# Fitting an antibody Fv to a TnpC homeodomain-containing protein

This site posed a problem of mixed chemistry. A binder had to cover hydrophobic side chains on a largely helical surface while accommodating many carboxylates and an arginine-bearing loop, since burying an unpaired charge is costly. The target was the transposase TnpC homeodomain domain-containing protein from Reyranella soli, possibly just one domain of it.

Target: MPSDLSAQRVELDCRRAELHCRSKALKAPRRDATEAQERAFVAELDRLEVASDELEQEISDLKTRAGQPLA

Starting Fv: VH: EVQLVESGGGLVQPGGSLRLSCAASGFVITHKEIHWVRQAPGKGLEWVAYIDAEAGSTSYADSVKGRFTISADTSKNTAYLQMNSLRAEDTAVYYCARGIKPSPILPYDPRRNAFGYWGQGTLVTVSS VL: DIQMTQSPSSLSASVGDRVTITCRASQSVDDDVAWYQQKPGKAPKLLIYSERYLKSGVPSRFSGSRSGTDFTLTISSLQPEDFATYYCQQTDSSPYTFGQGTKVEIK

Backbone model:
Amino acid sequence: MPSDLSAQRVELDCRRAELHCRSKALKAPRRDATEAQERAFVAELDRLEVASDELEQEISDLKTRAGQPLA
Amino acid sequence: EVQLVESGGGLVQPGGSLRLSCAASGFVITHKEIHWVRQAPGKGLEWVAYIDAEAGSTSYADSVKGRFTISADTSKNTAYLQMNSLRAEDTAVYYCARGIKPSPILPYDPRRNAFGYWGQGTLVTVSS
Amino acid sequence: DIQMTQSPSSLSASVGDRVTITCRASQSVDDDVAWYQQKPGKAPKLLIYSERYLKSGVPSRFSGSRSGTDFTLTISSLQPEDFATYYCQQTDSSPYTFGQGTKVEIK
Repeated sequence: MPSDLSAQRVELDCRRAELHCRSKALKAPRRDATEAQERAFVAELDRLEVASDELEQEISDLKTRAGQPLA
Repeated sequence: EVQLVESGGGLVQPGGSLRLSCAASGFVITHKEIHWVRQAPGKGLEWVAYIDAEAGSTSYADSVKGRFTISADTSKNTAYLQMNSLRAEDTAVYYCARGIKPSPILPYDPRRNAFGYWGQGTLVTVSS
Repeated sequence: DIQMTQSPSSLSASVGDRVTITCRASQSVDDDVAWYQQKPGKAPKLLIYSERYLKSGVPSRFSGSRSGTDFTLTISSLQPEDFATYYCQQTDSSPYTFGQGTKVEIK
């Protein structure tokens, strides 16, 4: 149904905006950071990478089902 | 889950050609870089080429310039390595690997040009 | 092109030993060095990027450090599963060259 696809697109756009905000908040540790601070940074980079891959795949799948380009 | 699968390897005579494929799943290839790295039997790793399919940017190692061409078909989420004028020294396992692209929000990603995901490799043998 | 000179080419050590592998870049590459582990018949596995960051899931006995153009991978207490070949790679500029590799054998 077209309305279901539109609702899915809106949800995916919201997730993209949230991911974008998380990415903008991320800052590389200083050279004197603790091991724990460095591992936290690495863990967040990994979470962002996984989330981004999943999100972009869902957007691509939605475009295929809709036969339309998304924004 | 992110996967890369190489195919197209085989036995070819010197001067011949082969095309390798790198089929990607779990991510959209225009949002990453695809690199080729080869390893001759019993030898070390050698970087070969990369493509940024979104920008259309490519780069090649001097050992393969003019003979190899990297390309992508975004509709198939697949990158290709066209290898022409093959030589015995091109004999290797060829890996495709995923690289991180810079973004406006994180322009100096510390993971850039390091390879977190690799395929299983495909063997190319160049022999008479 | 940036050359990565890796040493030693091979070493033998016992479980529990501290192992150090060195890689020298032929010119400045800032912090842009990655380290990989490769076991026979397998693709390389990323251990460390940007000279010091441990990839998630990599044991904390692995560490990386830098002094100028000299980069070091250290395994603080060698385990049986660490038998492998290790490669450094400069990630600064193409061609993204690798060191020659270091084969670590467990005694």

All structures and outcomes here came from prediction, and none was measured at the bench. Numbering runs sequentially along each chain. Binder residues carry VH or VL, and all others belong to the target. Each mutant was built on and compared with the baseline, the best design up to that point.

## VL Ser56Asn

VL Ser56Asn scored level with the baseline and was not kept. This CDR-L2 serine had hydrogen-bonded to target Asp46, whereas asparagine only rested against it, suggesting that the bond contributed little.

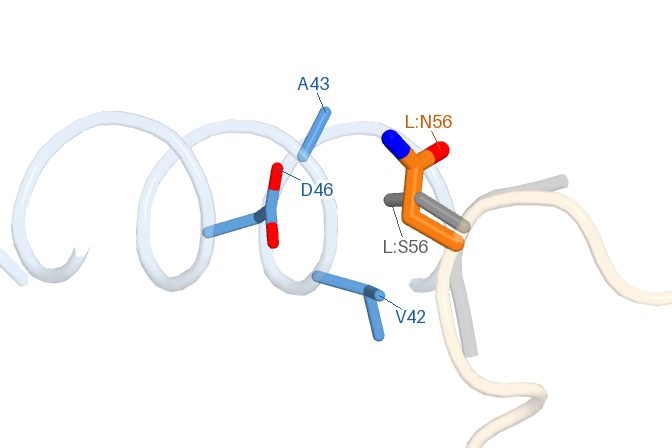
VL Ser56Asn near target Val42, Ala43 and Asp46, with the old side chain gray, the new one orange and target residues blue. These views use one predicted model apiece and draw its polar contacts as dashes; a bond that most other predictions lack is treated as absent in the text.

## VL Tyr53Trp

VL Tyr53Trp was expected to reduce affinity and was dropped. Both rings lay against target Pro29, Glu38, Phe41 and Val42. The larger indole may have fitted this mostly hydrophobic patch less comfortably, though the contacts showed no difference.

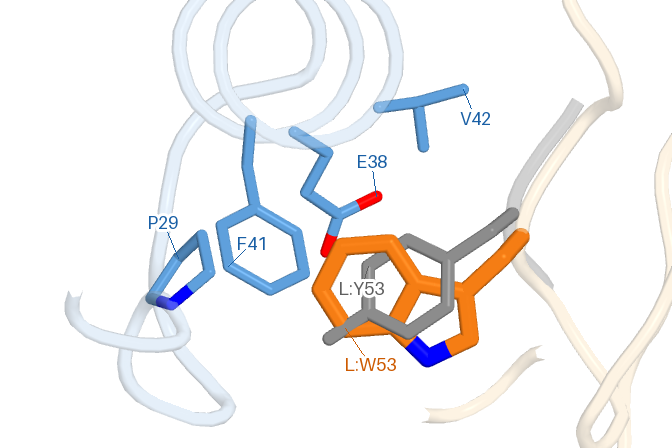
VL Tyr53Trp with target Pro29, Glu38, Phe41 and Val42.

## VH His31Lys

VH His31Lys scored above the baseline and replaced it. Like the histidine, this CDR-H1 lysine leaned on target Glu56. No salt bridge appeared, but a dependable positive charge plausibly suited the acidic surroundings.

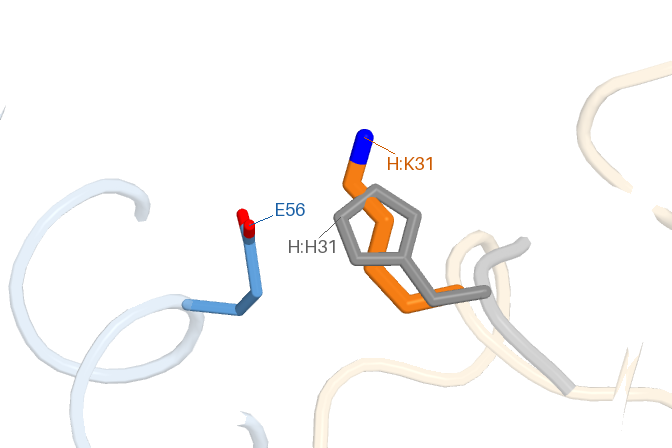
VH His31Lys beside target Glu56.

## VH Pro104Asn, Asp109Ser and Arg112Ile with VL Tyr53Phe

Together, VH Pro104Asn, Asp109Ser and Arg112Ile with VL Tyr53Phe were expected to enhance affinity, and all were carried forward. None of the replaced CDR-H3 residues had held a steady contact. Now VH Asn104 made a backbone hydrogen bond to target His20 and VH Ser109 hydrogen-bonded to Glu49, while VH Ile112 remained unengaged. VL Phe53 kept the tyrosine's partners.

Nearby, VH Ile105 gained packing on target Leu55, and VH Leu106 on Glu49 and Ser52. VH Arg98 lost its salt bridge to Glu49, and VH Arg111 its hydrogen bond to the Leu45 backbone. Removing an aspartate near an acidic helix may have helped, but no substitution could be credited individually.

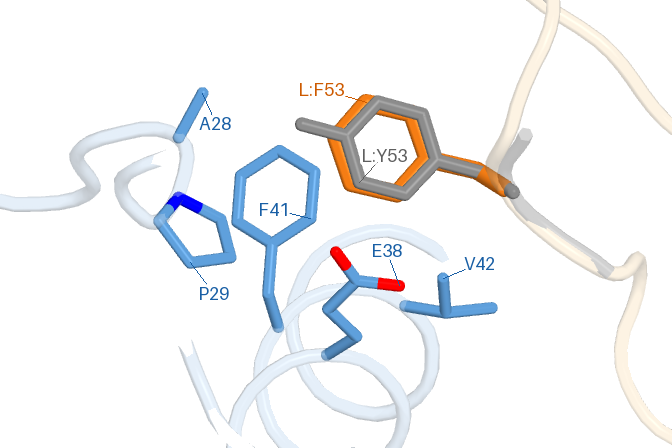
VL Tyr53Phe with target Ala28, Pro29, Glu38, Phe41 and Val42.

## VH Arg111Lys

VH Arg111Lys left predicted affinity essentially unchanged, so arginine stayed. It had packed on target Leu45 and Glu49 and formed salt bridges with Asp46 and Glu49. Lysine held no steady contact, so those interactions were apparently dispensable.

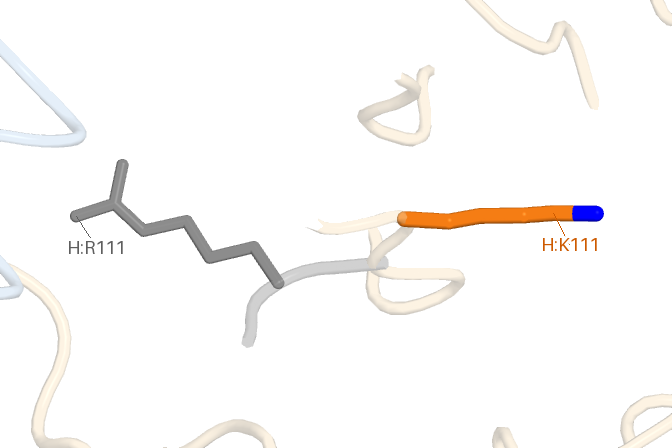
VH Arg111Lys, with the old binder laid onto the new pose and no target residue close enough to draw.

## VL Arg52Ile

VL Arg52Ile scored far below the baseline and was rejected. This CDR-L2 arginine had paired with target Glu38, hydrogen-bonded to the Pro29 backbone and lain against Arg31 despite their like charges. Isoleucine merely grazed Glu38, and scattered new contacts elsewhere did not compensate. The position probably needed the reach, charge and hydrogen-bond donors of arginine.

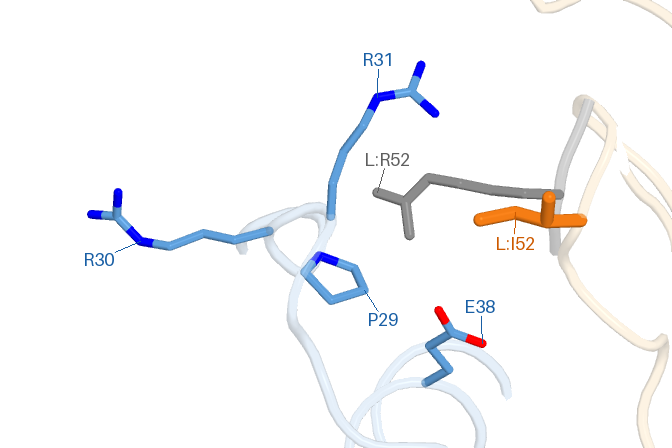
VL Arg52Ile with target Pro29, Arg30, Arg31 and Glu38.

## VH Phe27Met

VH Phe27Met made no real difference to predicted affinity and was set aside. The CDR-H1 ring's packing on target Asp53 gave way to a backbone hydrogen bond with Gln57, so aromaticity seemed optional here.

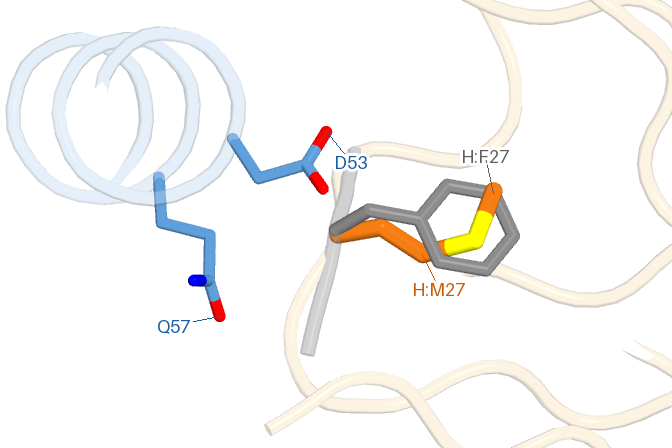
VH Phe27Met near target Asp53 and Gln57.

## VH Asn104Pro, Pro110Gly and Arg111Pro with VL Arg52His

Combining VH Asn104Pro, Pro110Gly and Arg111Pro with VL Arg52His was expected to reduce affinity, and the baseline stood. VH Pro104 retained the backbone hydrogen bond to target His20, which evidently did not require asparagine. VH Gly110 lost proline's packing on Phe41 and Leu45, and VH Pro111 disengaged too. VL His52 hydrogen-bonded to Glu38 but gave up the salt bridge and loop contacts. That loss was a plausible contributor, though the effects could not be separated.

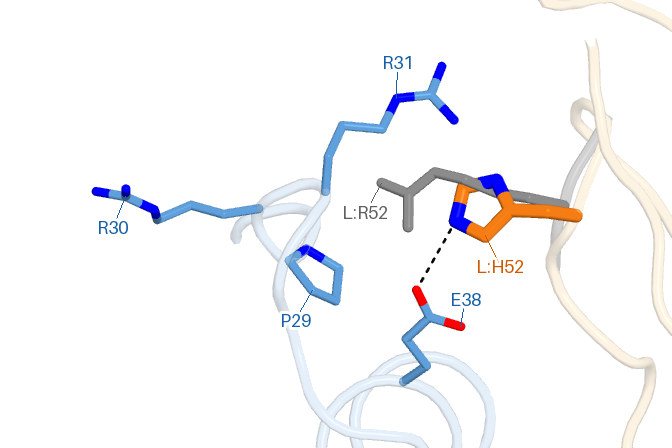
VL Arg52His with target Pro29, Arg30, Arg31 and Glu38.

## VL Leu54Asp

A large drop in predicted affinity followed VL Leu54Asp, which was discarded. Both side chains only brushed target Arg39 and Val42, so the contacts did not explain it. A carboxylate may have been costly to shield from water here, or may have unsettled CDR-L2.

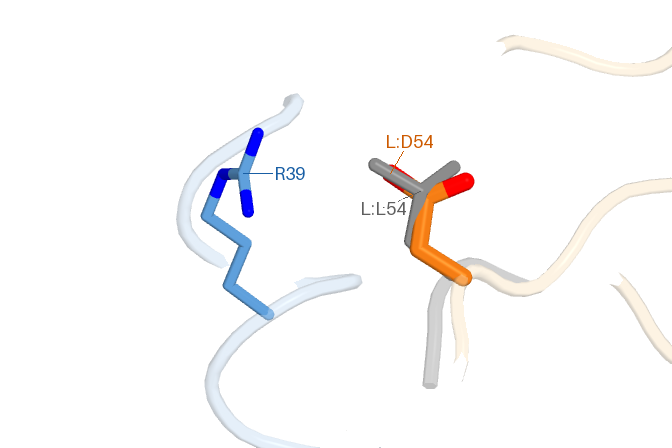
VL Leu54Asp near target Arg39.

## VH Arg111Tyr

VH Arg111Tyr scored about the same as the baseline and was not adopted. Like lysine, tyrosine lost the arginine's hold on target Leu45, Asp46 and Glu49. VH Arg98 regained its salt bridge to Glu49, perhaps offsetting part of that loss.

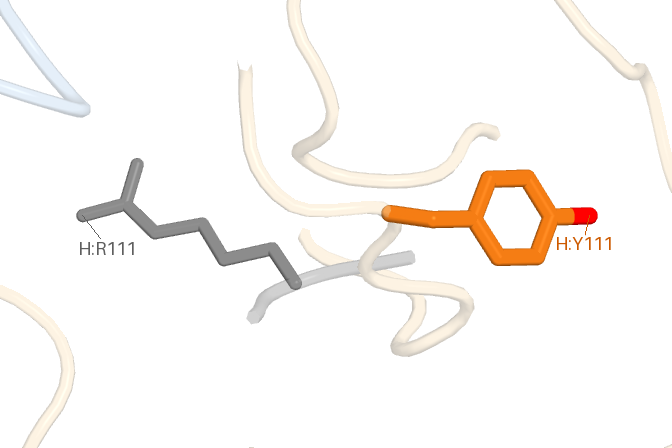
VH Arg111Tyr, with the old binder laid onto the new pose and no target residue near enough to show.

## VH Leu106Gln and Pro107Tyr with VL Arg52Gln and Phe53Val

The mutant carrying VH Leu106Gln and Pro107Tyr with VL Arg52Gln and Phe53Val scored far below the baseline and was abandoned. It could not be placed reliably on the target, leaving its contacts unknown. Previously, VH Leu106 had covered target Leu48, Glu49 and Ser52, and VH Pro107 had touched His20. Removing the VL arginine and its neighboring ring together may have undermined the grip around Pro29 and Glu38.

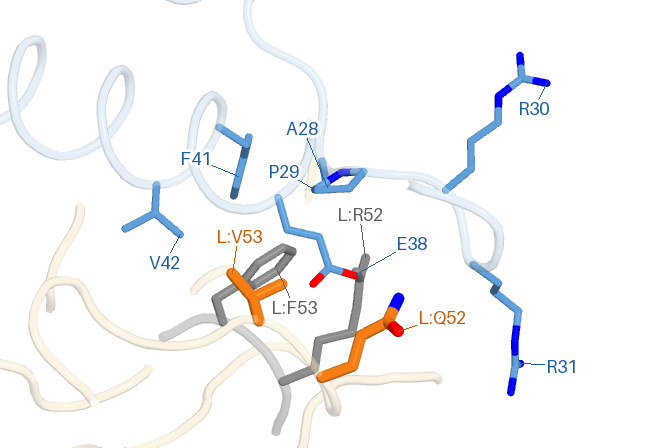
VL Arg52Gln and Phe53Val with target residues including Pro29, Arg31, Glu38, Phe41 and Val42.

## VH Phe27Arg

VH Phe27Arg was expected to reduce affinity and was not retained. Where phenylalanine had simply packed on target Asp53, arginine formed salt bridges with Glu49 and Asp53 and also touched Val50. However, VH Gly26 lost its backbone hydrogen bond to Gln57, while VH Ile105 and Leu106 left Leu19 and Leu48, respectively. The new ion pairs may have come at the expense of the wider fit.

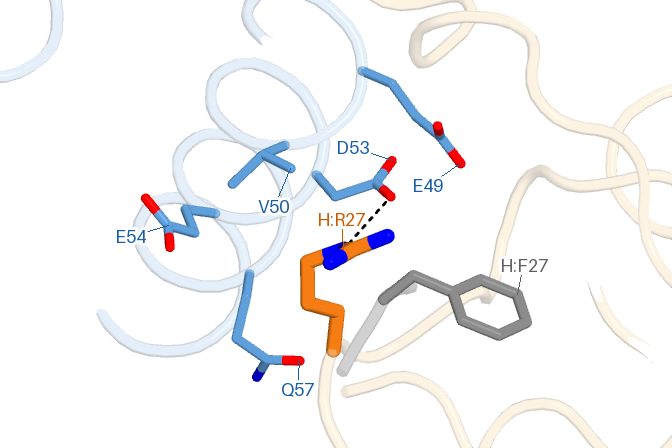
VH Phe27Arg with target Glu49, Val50, Asp53, Glu54 and Gln57.

## VH Leu106Gly

With VH Leu106Gly, predicted affinity held steady, and leucine stayed. Its packing on target Leu48, Glu49 and Ser52 vanished, and glycine just skimmed His20. Compensation may have come from VH Lys31 pairing with Glu56, VH Arg98 with Glu49, and VH Pro102 settling on Leu45.

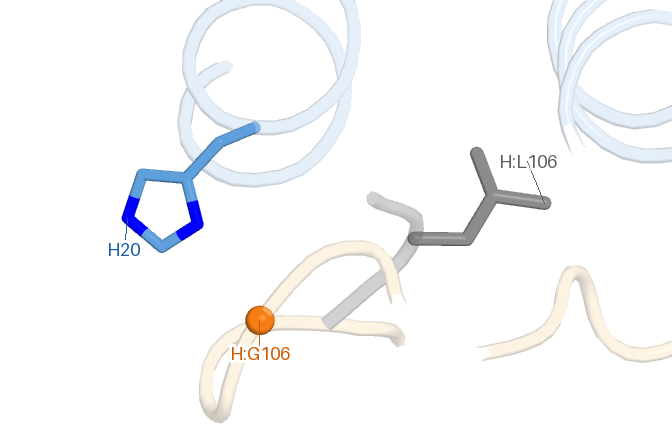
VH Leu106Gly near target His20, with the old binder laid onto the new pose.

## VH Arg98Tyr, Ile100Val and Ser109Ala with VL Arg52Thr

VH Arg98Tyr, Ile100Val and Ser109Ala with VL Arg52Thr were expected to reduce affinity sharply, and none was kept. No dependable binding geometry emerged. The substitutions removed the groups behind VH Arg98's salt bridge to target Asp53, VH Ser109's hydrogen bond to Glu49 and VL Arg52's links to Pro29 and Glu38. VH Ile100 had only grazed Glu49. Losing so much polar pairing was a likely cause, though the blame could not be divided.

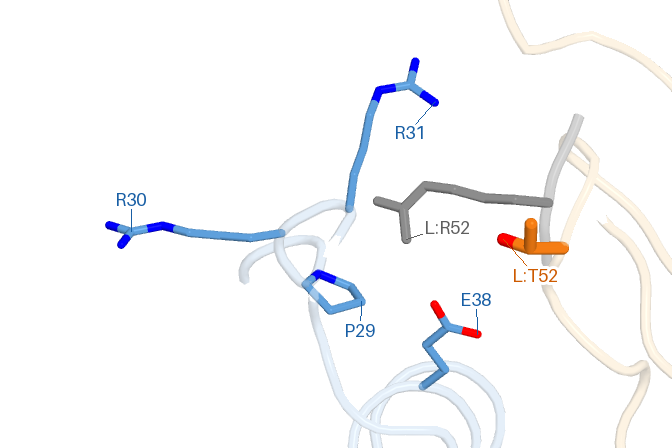
VL Arg52Thr with target Pro29, Arg30, Arg31 and Glu38.

## VH Ile100Pro

VH Ile100Pro scored above the baseline and took its place. Isoleucine had hardly reached target Glu49, and proline made no steady contact, so the benefit was probably indirect, perhaps through a constrained CDR-H3 backbone. VH Ser109 now packed on and hydrogen-bonded to Ser23, and VH Arg98 recovered Glu49. In exchange, VH Lys32 let go of Asp53, VH Leu106 of Glu49, and VH Pro110 of Leu45.

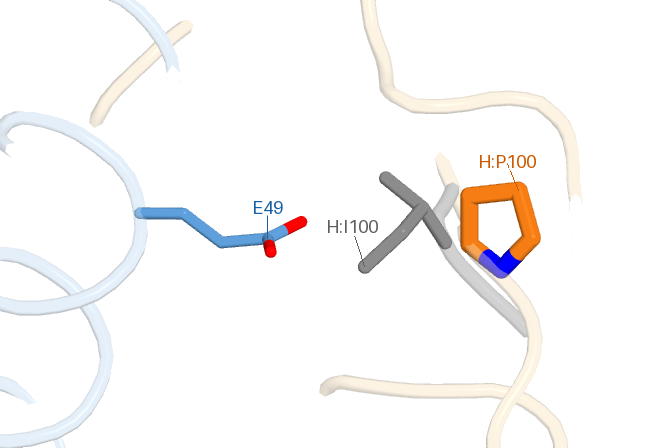
VH Ile100Pro near target Glu49.

## VH Tyr108Gln

VH Tyr108Gln scored on a par with the new baseline and was passed over. Both residues made a backbone hydrogen bond to target Ser23 and lay against Lys24, neither of which apparently required a ring.

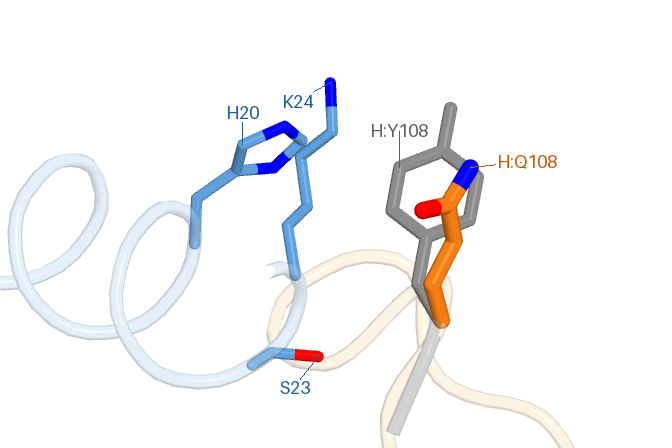
VH Tyr108Gln with target His20, Ser23 and Lys24.

## VH Leu106Tyr and Tyr108Phe with VL Arg52Lys and Lys55Arg

VH Leu106Tyr and Tyr108Phe with VL Arg52Lys and Lys55Arg scored below the baseline, which remained in place. VH Tyr106 sat on target His20 and Lys24 instead of Leu19, Ser23, Leu48 and Ser52, and VH Phe108 lost steady contact. VL Lys52 kept the Glu38 salt bridge but missed Pro29 and Arg31, while VL Arg55 lost lysine's pairing with Asp46 and only brushed Val42. Conserving charge did not conserve contacts, although no single cause was isolated.

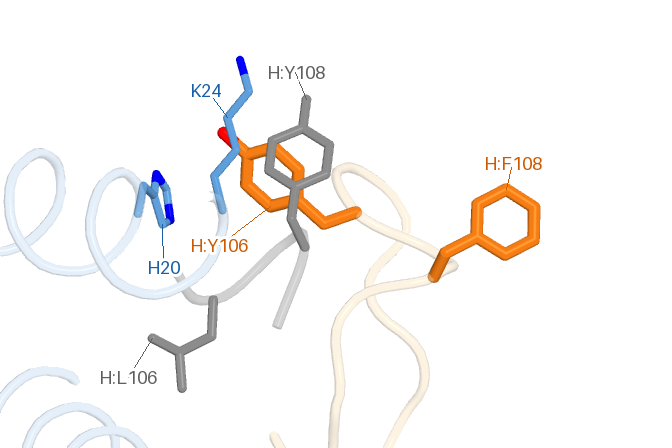
VH Leu106Tyr and Tyr108Phe near target His20 and Lys24, with the old binder laid onto the new pose.

## The resulting Fv

The best design carried VH His31Lys, Ile100Pro, Pro104Asn, Asp109Ser and Arg112Ile, plus VL Tyr53Phe. It scored far above the starting Fv, with a confidently predicted interface.

Final Fv: VH: EVQLVESGGGLVQPGGSLRLSCAASGFVITKKEIHWVRQAPGKGLEWVAYIDAEAGSTSYADSVKGRFTISADTSKNTAYLQMNSLRAEDTAVYYCARGPKPSNILPYSPRINAFGYWGQGTLVTVSS VL: DIQMTQSPSSLSASVGDRVTITCRASQSVDDDVAWYQQKPGKAPKLLIYSERFLKSGVPSRFSGSRSGTDFTLTISSLQPEDFATYYCQQTDSSPYTFGQGTKVEIK

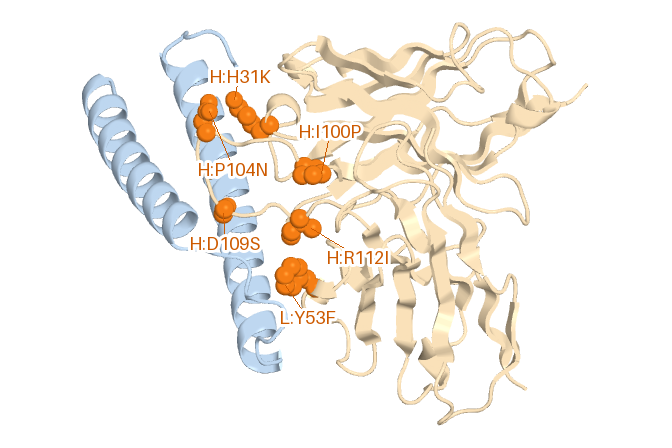
The final complex, with the target pale blue, the binder pale orange and side chains that differ from the start as orange spheres.

## What this target wanted from a binder

The predictions pointed most clearly to CDR-L2. They favored arginine at VL 52, spanning target Glu38 and the Pro29 backbone, and every mutant lacking it scored lower. They also favored phenylalanine or tyrosine at VL 53 over Pro29, Phe41 and Val42, and leucine at VL 54. Flanking salt bridges joined VL Asp31 and Glu51 to target Arg31, and VL Lys55 to Asp46.

In VH, the favored design faced target Glu49, Asp53 and Glu56 with basic side chains at 31, 32 and 98. Proline at VH 100 seemed to help shape a CDR-H3 that laid VH Ile105, Leu106, Pro110 and Ile112 on hydrophobic target residues and placed the small, polar VH Ser109 against Ser23. VH 106, 108 and 111 and VL 56 each tolerated substitution.

The predictions argued against replacing VL Arg52, enlarging VL 53 to tryptophan, putting aspartate at VL 54, or introducing arginine at VH 27, where extra salt bridges came with lower expected affinity.